Engineer: The target is the bacterial large ribosomal subunit protein bL25, and the binder is a nanobody.

Target: MTERVLTAWVRSCQEIGTRPSRRLRRQGFIPAVVYGKSVPNGNLPIKLDASEVRKVLGPTIPELKIPVRLRVHMGDDVLEFDTVLQEVQWDPMRLDYRHLDFFVPAIAEEKAQPEELAPAA

Starting design: QVQLVESGGGLVQAGGSLRLSCAASGIIFDLHRMAWYRQDPGKQRALVARISFNGDARYDDSVKGRFTISRDNAKNTVHLQMNSLKPEDTAVYYCNAYDYIMLADYWGQGTQVTVSS

Here is the predicted structure of the unmutated complex.
Amino acid sequence: MTERVLTAWVRSCQEIGTRPSRRLRRQGFIPAVVYGKSVPNGNLPIKLDASEVRKVLGPTIPELKIPVRLRVHMGDDVLEFDTVLQEVQWDPMRLDYRHLDFFVPAIAEEKAQPEELAPAA
Amino acid sequence: QVQLVESGGGLVQAGGSLRLSCAASGIIFDLHRMAWYRQDPGKQRALVARISFNGDARYDDSVKGRFTISRDNAKNTVHLQMNSLKPEDTAVYYCNAYDYIMLADYWGQGTQVTVSS
Repeated sequence: MTERVLTAWVRSCQEIGTRPSRRLRRQGFIPAVVYGKSVPNGNLPIKLDASEVRKVLGPTIPELKIPVRLRVHMGDDVLEFDTVLQEVQWDPMRLDYRHLDFFVPAIAEEKAQPEELAPAA
Repeated sequence: QVQLVESGGGLVQAGGSLRLSCAASGIIFDLHRMAWYRQDPGKQRALVARISFNGDARYDDSVKGRFTISRDNAKNTVHLQMNSLKPEDTAVYYCNAYDYIMLADYWGQGTQVTVSS
């Protein structure tokens, strides 16, 4: 069913902030964040390749909460997260993604049903 | 202020074991790759072992099977279990933290390990 896989890279301190984010977008990247209890420090600032994002998520704004598997490069290490697309910021002038939020839910049970007995994450 | 404090070094006979510990403060531990290096007099520091946030460990070939690196992200500590020690393992051992965001290295003061015949 869900086969969306995206590659991301942790942003360094020189790639964080308003001016660096504008530069990243001009360079063909989309700034993003991945967050959740299992994420290092609870959140990681990341960037993704804009053309890959358009191929995987589509040329128009996708439905939220869709599952996306992230392969995050942190230095020469690769961390994998099973995420949901929590928020999309869209740039209507460029017709492209401006910023993405990926949330890593806590896995409570295999059933993952909204009305089931397992507690919400 | 970043501090990396090593402990557990000392004198041991060949074939013996030591466990090095490094306590880190002043850093966001989850955002650091931790490592142990060692240095002989007059030489550059050489990587012994490193361990990523998720526990992925890598070792220099000379210590594989004898040394084990581990980290405790809750206590901000990293350890090096050294078994089957050889005289050539004699060196000053340094704890290292690499910040994935700031792209900077931090170093401890070093702890002496001496392996006698």

How does it sit?

Analyst: Every structure and outcome here comes from prediction, with no binding measured. Numbering runs sequentially along each chain, without an antibody scheme. In CDR1, I28, D30 and L31 gather at the target's P40–N41 loop. In CDR2, S52, F53 and N54 meet target D77, P40 and L79, respectively. Binder R33 and R50 form salt bridges with target D76. CDR3 reaches target S12, C13, P45, M74, G75 and D77.

Engineer: What does Y100N/M102W do in CDR3?

Analyst: The candidate ranks far lower. Y100 lay against target M74 and G75 and hydrogen-bonded to D77, while M102 touched C13. The candidate has no reliable placement, and neither edit can be blamed alone.

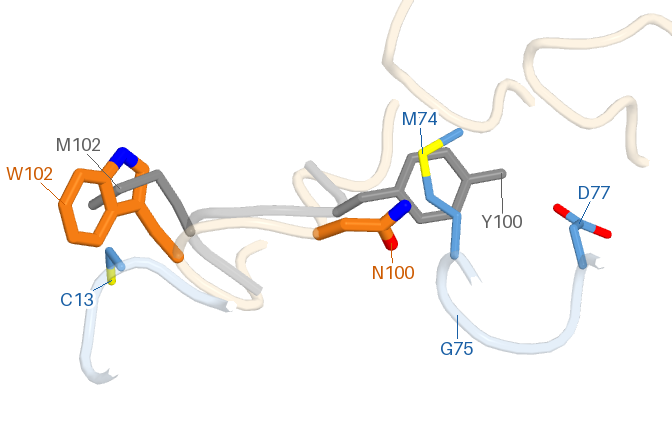
Y100N/M102W overlaid on the parent's pose near target C13, M74, G75 and D77, with old side chains gray, new ones orange and target residues blue. Here and below, any dashes link polar atoms that lie close in one sampled model; the text follows the consensus of the predictions, so the two can differ.

Engineer: And I101Y, in the same loop?

Analyst: It is a much poorer predicted binder. I101 nestled among target S12, C13 and P45, with a backbone-to-backbone hydrogen bond to C13. The pose becomes uncertain, perhaps because a ring is too bulky there.

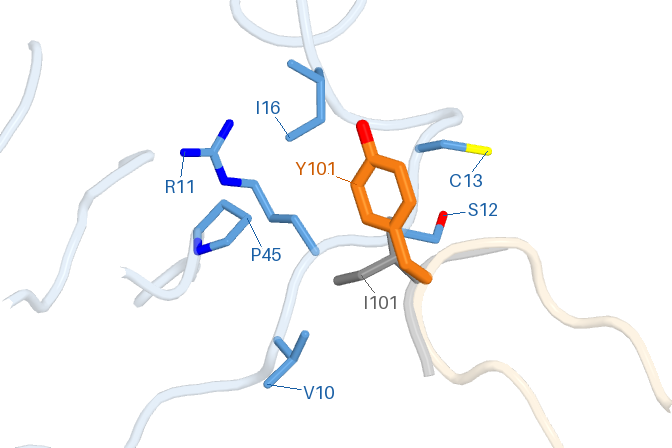
I101Y beside target S12, C13 and P45.

Engineer: How about S52V/M102G, in CDR2 and CDR3?

Analyst: This ranks higher and becomes the parent. Valine keeps serine's contact with target D77, while glycine only grazes C13. Binder F53 gains target V39, although the R33–D76 salt bridge and Y100's contact with G75 disappear. The methionine seems dispensable, but the edits share the credit.

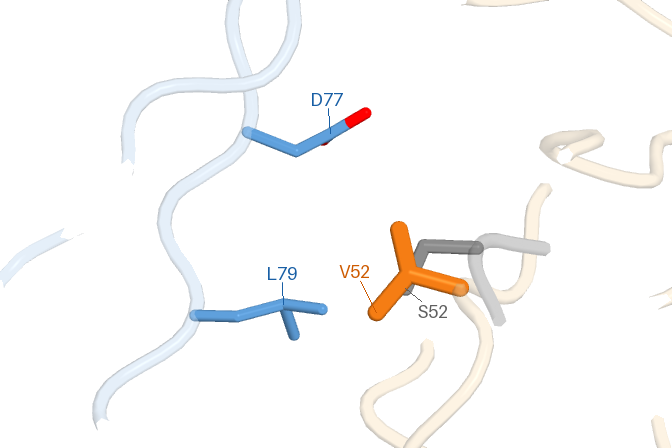
S52V beside target D77 and L79.

Engineer: What follows from V52L/G102I?

Analyst: The predicted effect is negative. Leucine reaches target L79 as well as D77, and isoleucine, like glycine, hardly meets C13. Binder D30 loses its hydrogen bond to the target's N41 backbone, which may outweigh the added contact.

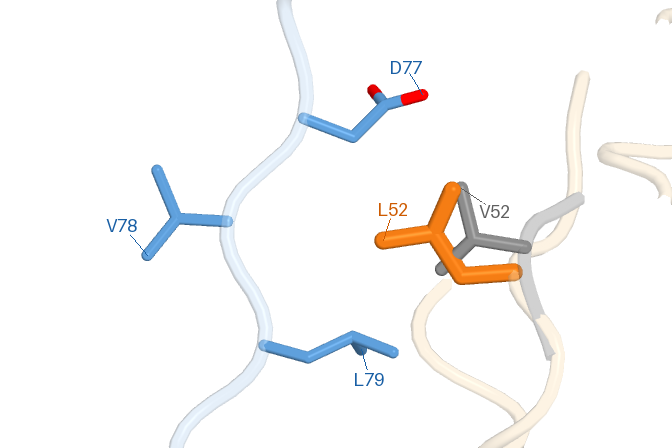
V52L beside target D77, V78 and L79.

Engineer: What about another ring, with Y100H?

Analyst: It is expected to reduce affinity sharply. Tyrosine rested on target M74 and D77 and hydrogen-bonded to the latter; histidine yields no dependable pose. Its smaller, more polar ring probably covers the methionine less well.

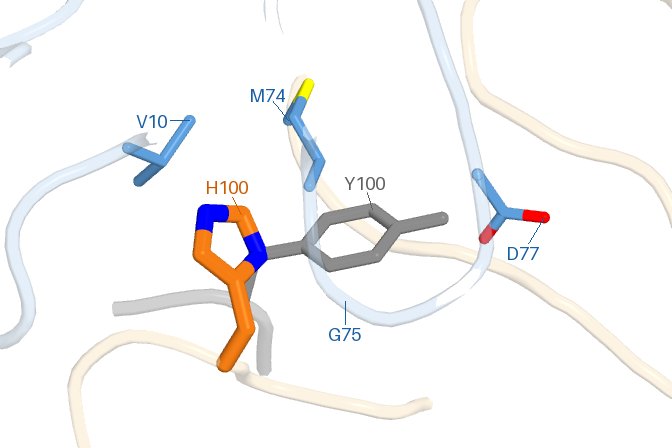
Y100H overlaid on the parent's pose near target M74, G75 and D77.

Engineer: And R33F/Y100W, in CDR1 and CDR3?

Analyst: That ranks far lower, with no trustworthy placement. R33 only brushed target D77, whereas Y100 engaged both M74 and D77. Tryptophan may fit badly in tyrosine's place, though R33F could contribute.

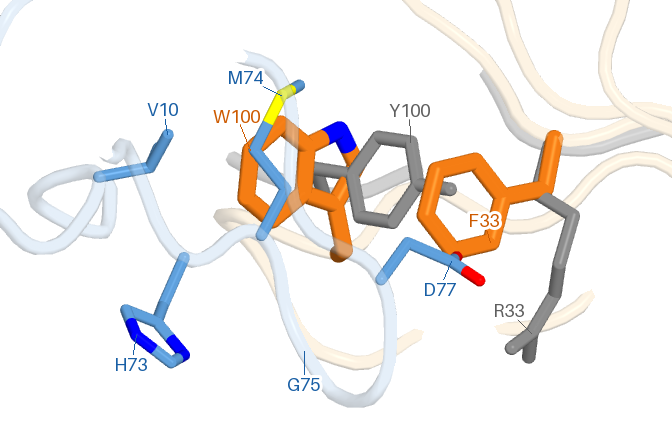
R33F/Y100W overlaid on the parent's pose near target M74, G75 and D77.

Engineer: What happens with F53G in CDR2?

Analyst: It is predicted to destabilize the complex severely. The phenyl ring covered target V39 and P40. Glycine offers no side chain for that nonpolar patch and loosens the backbone, which may explain why no clear pose emerges.

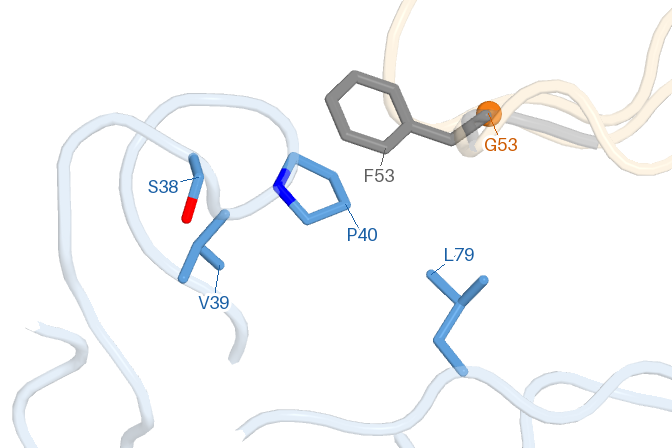
F53G overlaid on the parent's pose near target V39, P40 and L79.

Engineer: How does D30N/N54L fare, in CDR1 and CDR2?

Analyst: The predicted effect is strongly negative. D30 touched target P40 and N41 and hydrogen-bonded to the N41 backbone; N54 leaned on L79. Asparagine is a weaker acceptor than aspartate, which might matter, but the pose is unresolved and the edits cannot be separated.

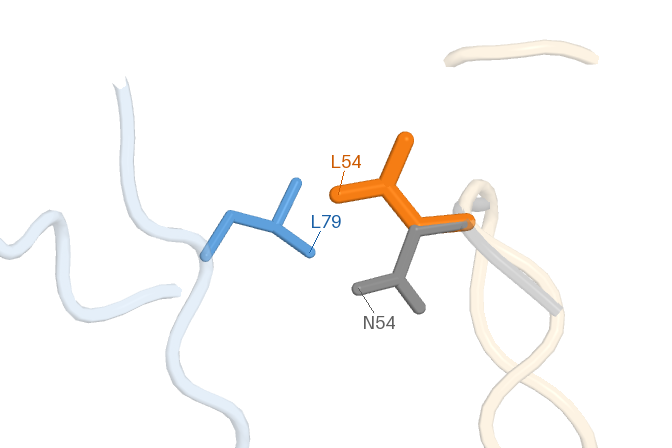
N54L overlaid on the parent's pose near target L79.

Engineer: And Y100A/I101A?

Analyst: It ranks far below the parent and lacks a credible pose. Alanines remove most of the surface that met target M74 and D77 on one side and S12, C13 and P45 on the other. Backbone hydrogen bonding remains chemically possible but apparently cannot hold CDR3 alone.

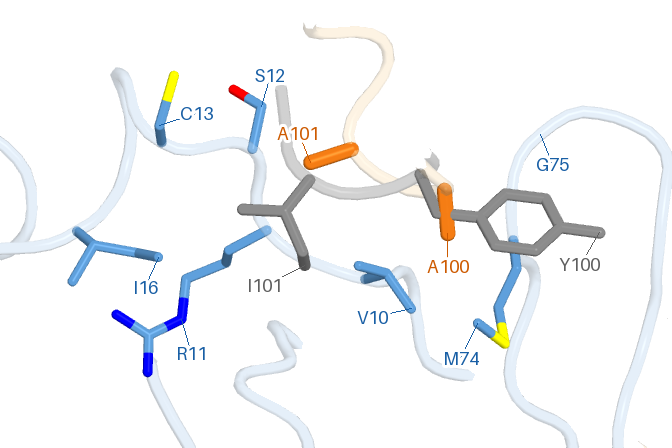
Y100A/I101A overlaid on the parent's pose near target S12, C13 and M74.

Engineer: What does I28V do in CDR1?

Analyst: The ranking is essentially unchanged, so the parent keeps isoleucine. Both branched side chains touch target N41, suggesting that the extra carbon adds little.

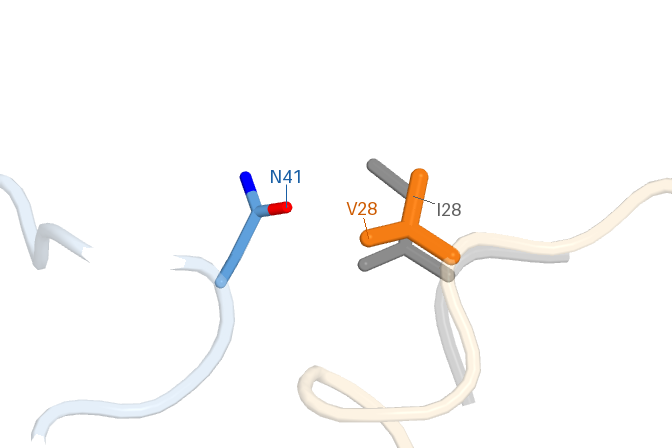
I28V beside target N41.

Engineer: How about R50F in CDR2?

Analyst: It is a poorer predicted binder. In this parent, R50 forms a salt bridge with target D77. Phenylalanine scarcely reaches that acidic strand residue, and the lost charge pairing is the likely cost.

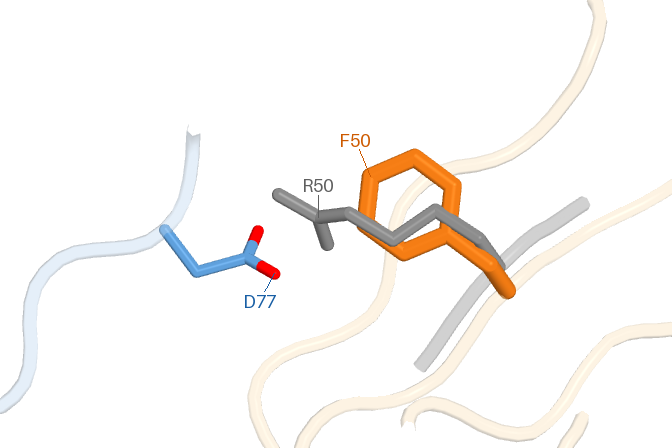
R50F beside target D77.

Engineer: And I28R?

Analyst: A large drop in affinity is expected. Isoleucine sat against target N41, while arginine finds no lasting partner. A long, charged side chain seems ill suited to a spot where compact nonpolar ones serve.

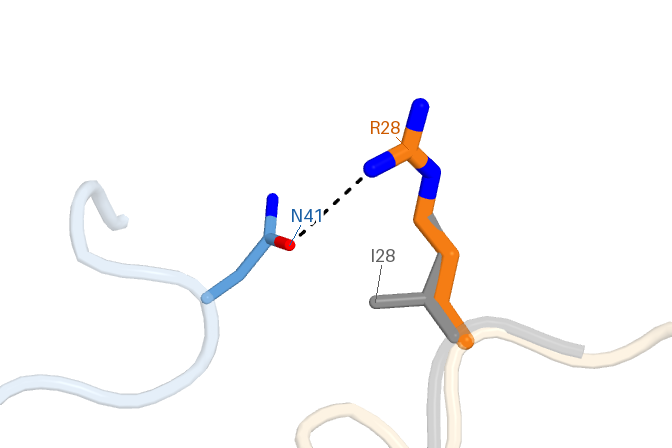
I28R beside target N41.

Engineer: What comes of F53E/I101D?

Analyst: The candidate ranks far lower and cannot be placed reliably. F53 covered target V39 and P40, and I101 met S12, C13 and P45. Burying carboxylates against these uncharged surfaces would probably be costly, though either edit could dominate.

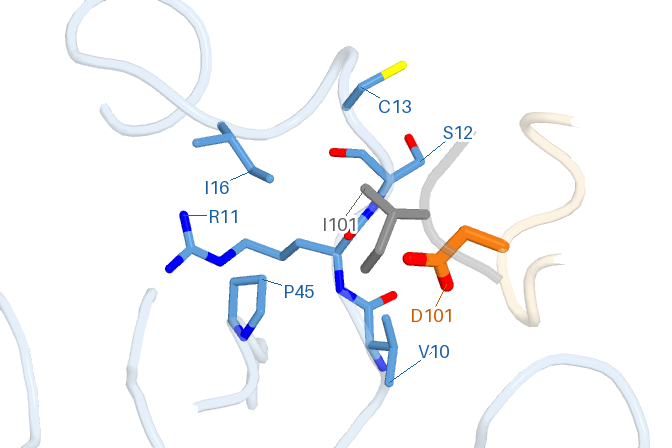
I101D overlaid on the parent's pose near target S12, C13 and P45.

Engineer: What about L103Q in CDR3?

Analyst: It is predicted to stabilize the complex and becomes the parent. Glutamine keeps leucine's contact with target S12 and adds a hydrogen bond to the backbone of strand residue V10, which leucine's side chain cannot make. The pose shifts: binder F53 trades target V39 for M74 and L79, and R50 presses against D77. Binder D30 no longer rests against N41, nor N54 against L79. The new bond and the resettled ring may both help.

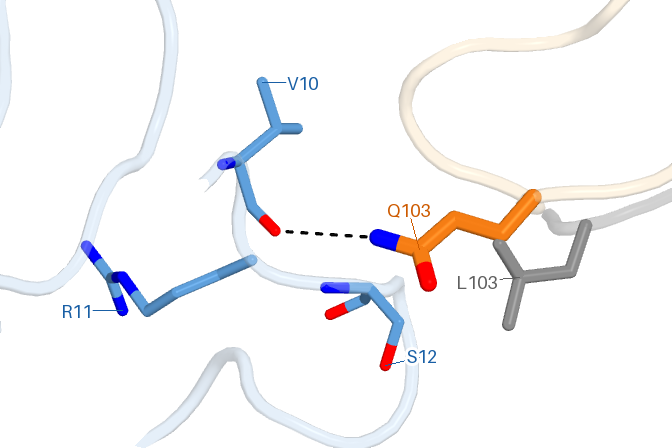
L103Q beside target V10, R11 and S12.

Engineer: And V52I on that parent?

Analyst: The predicted effect is about neutral, and valine stays. Isoleucine also touches target D77. Binder R33 gains a salt bridge to D77, D30 regains N41 and F53 regains V39. However, F53 leaves M74 and F81, and R50 loses its close fit against D77. These exchanges appear to cancel.

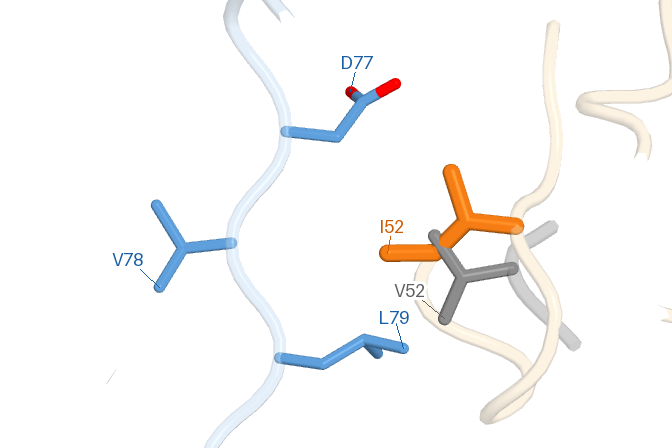
V52I beside target D77, V78 and L79.

Engineer: What does Y100A do alone?

Analyst: It ranks far lower, leaving the pose undetermined. In this parent, tyrosine lies against target M74 without the D77 hydrogen bond, so the ring's cover of that methionine seems important in itself.

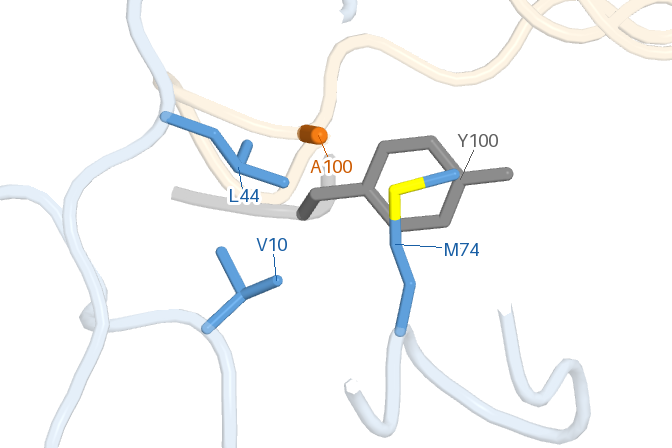
Y100A overlaid on the parent's pose near target V10, L44 and M74.

Engineer: How about V52L/I101L?

Analyst: That is a much poorer predicted binder. L52 again adds target L79 to D77. L101 keeps P45 and the backbone bond to C13 but no longer fits against C13. As the pose shifts, binder F53 swaps M74 for V39, Y98 leaves G75, and D30 loses its bond to N41. That bond breaks in both V52L candidates, hinting that leucine displaces CDR1, though neither isolates the edit.

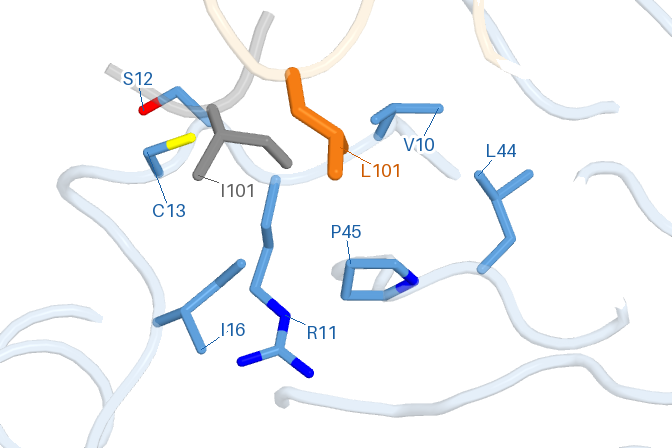
I101L beside target S12, C13 and P45.

Engineer: Which design comes out best?

Analyst: The one carrying S52V/M102G/L103Q, which ranks far above the start and has a confidently predicted interface.

Final design: QVQLVESGGGLVQAGGSLRLSCAASGIIFDLHRMAWYRQDPGKQRALVARIVFNGDARYDDSVKGRFTISRDNAKNTVHLQMNSLKPEDTAVYYCNAYDYIGQADYWGQGTQVTVSS

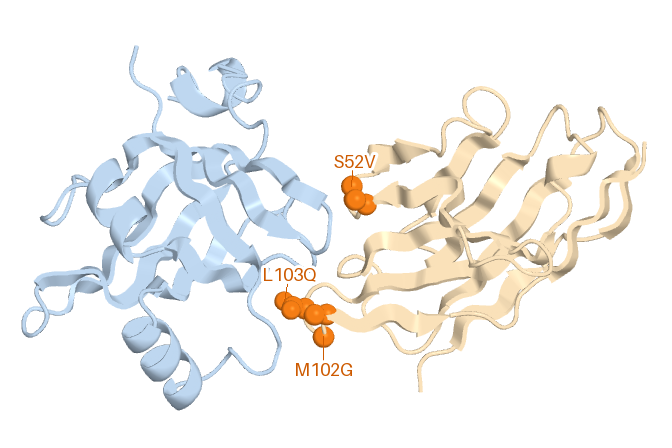
The final complex, with the target pale blue, the binder pale orange and side chains that differ from the start as orange spheres.

Engineer: So what does this target want from a binder?

Analyst: The predictions favor a nonpolar core with well-placed polar partners. Binder F53 covers target P40, M74, L79 and F81, Y100 rests on M74, and I101 fits against C13 and P45 while bonding to the C13 backbone. Around them, R50 supplies a positive charge for target D77, D30 hydrogen-bonds to the N41 backbone beside binder L31, and Q103 does likewise with V10. Valine or isoleucine suits binder positions 28 and 52, and position 102 can do without a side chain.

They disfavor stripping the ring from 53, shrinking Y100, putting tyrosine at 101, arginine at 28 or phenylalanine at 50. Acids at 53 and 101 and leucine at 52 or 101 also look unfavorable, though that evidence comes only from paired edits.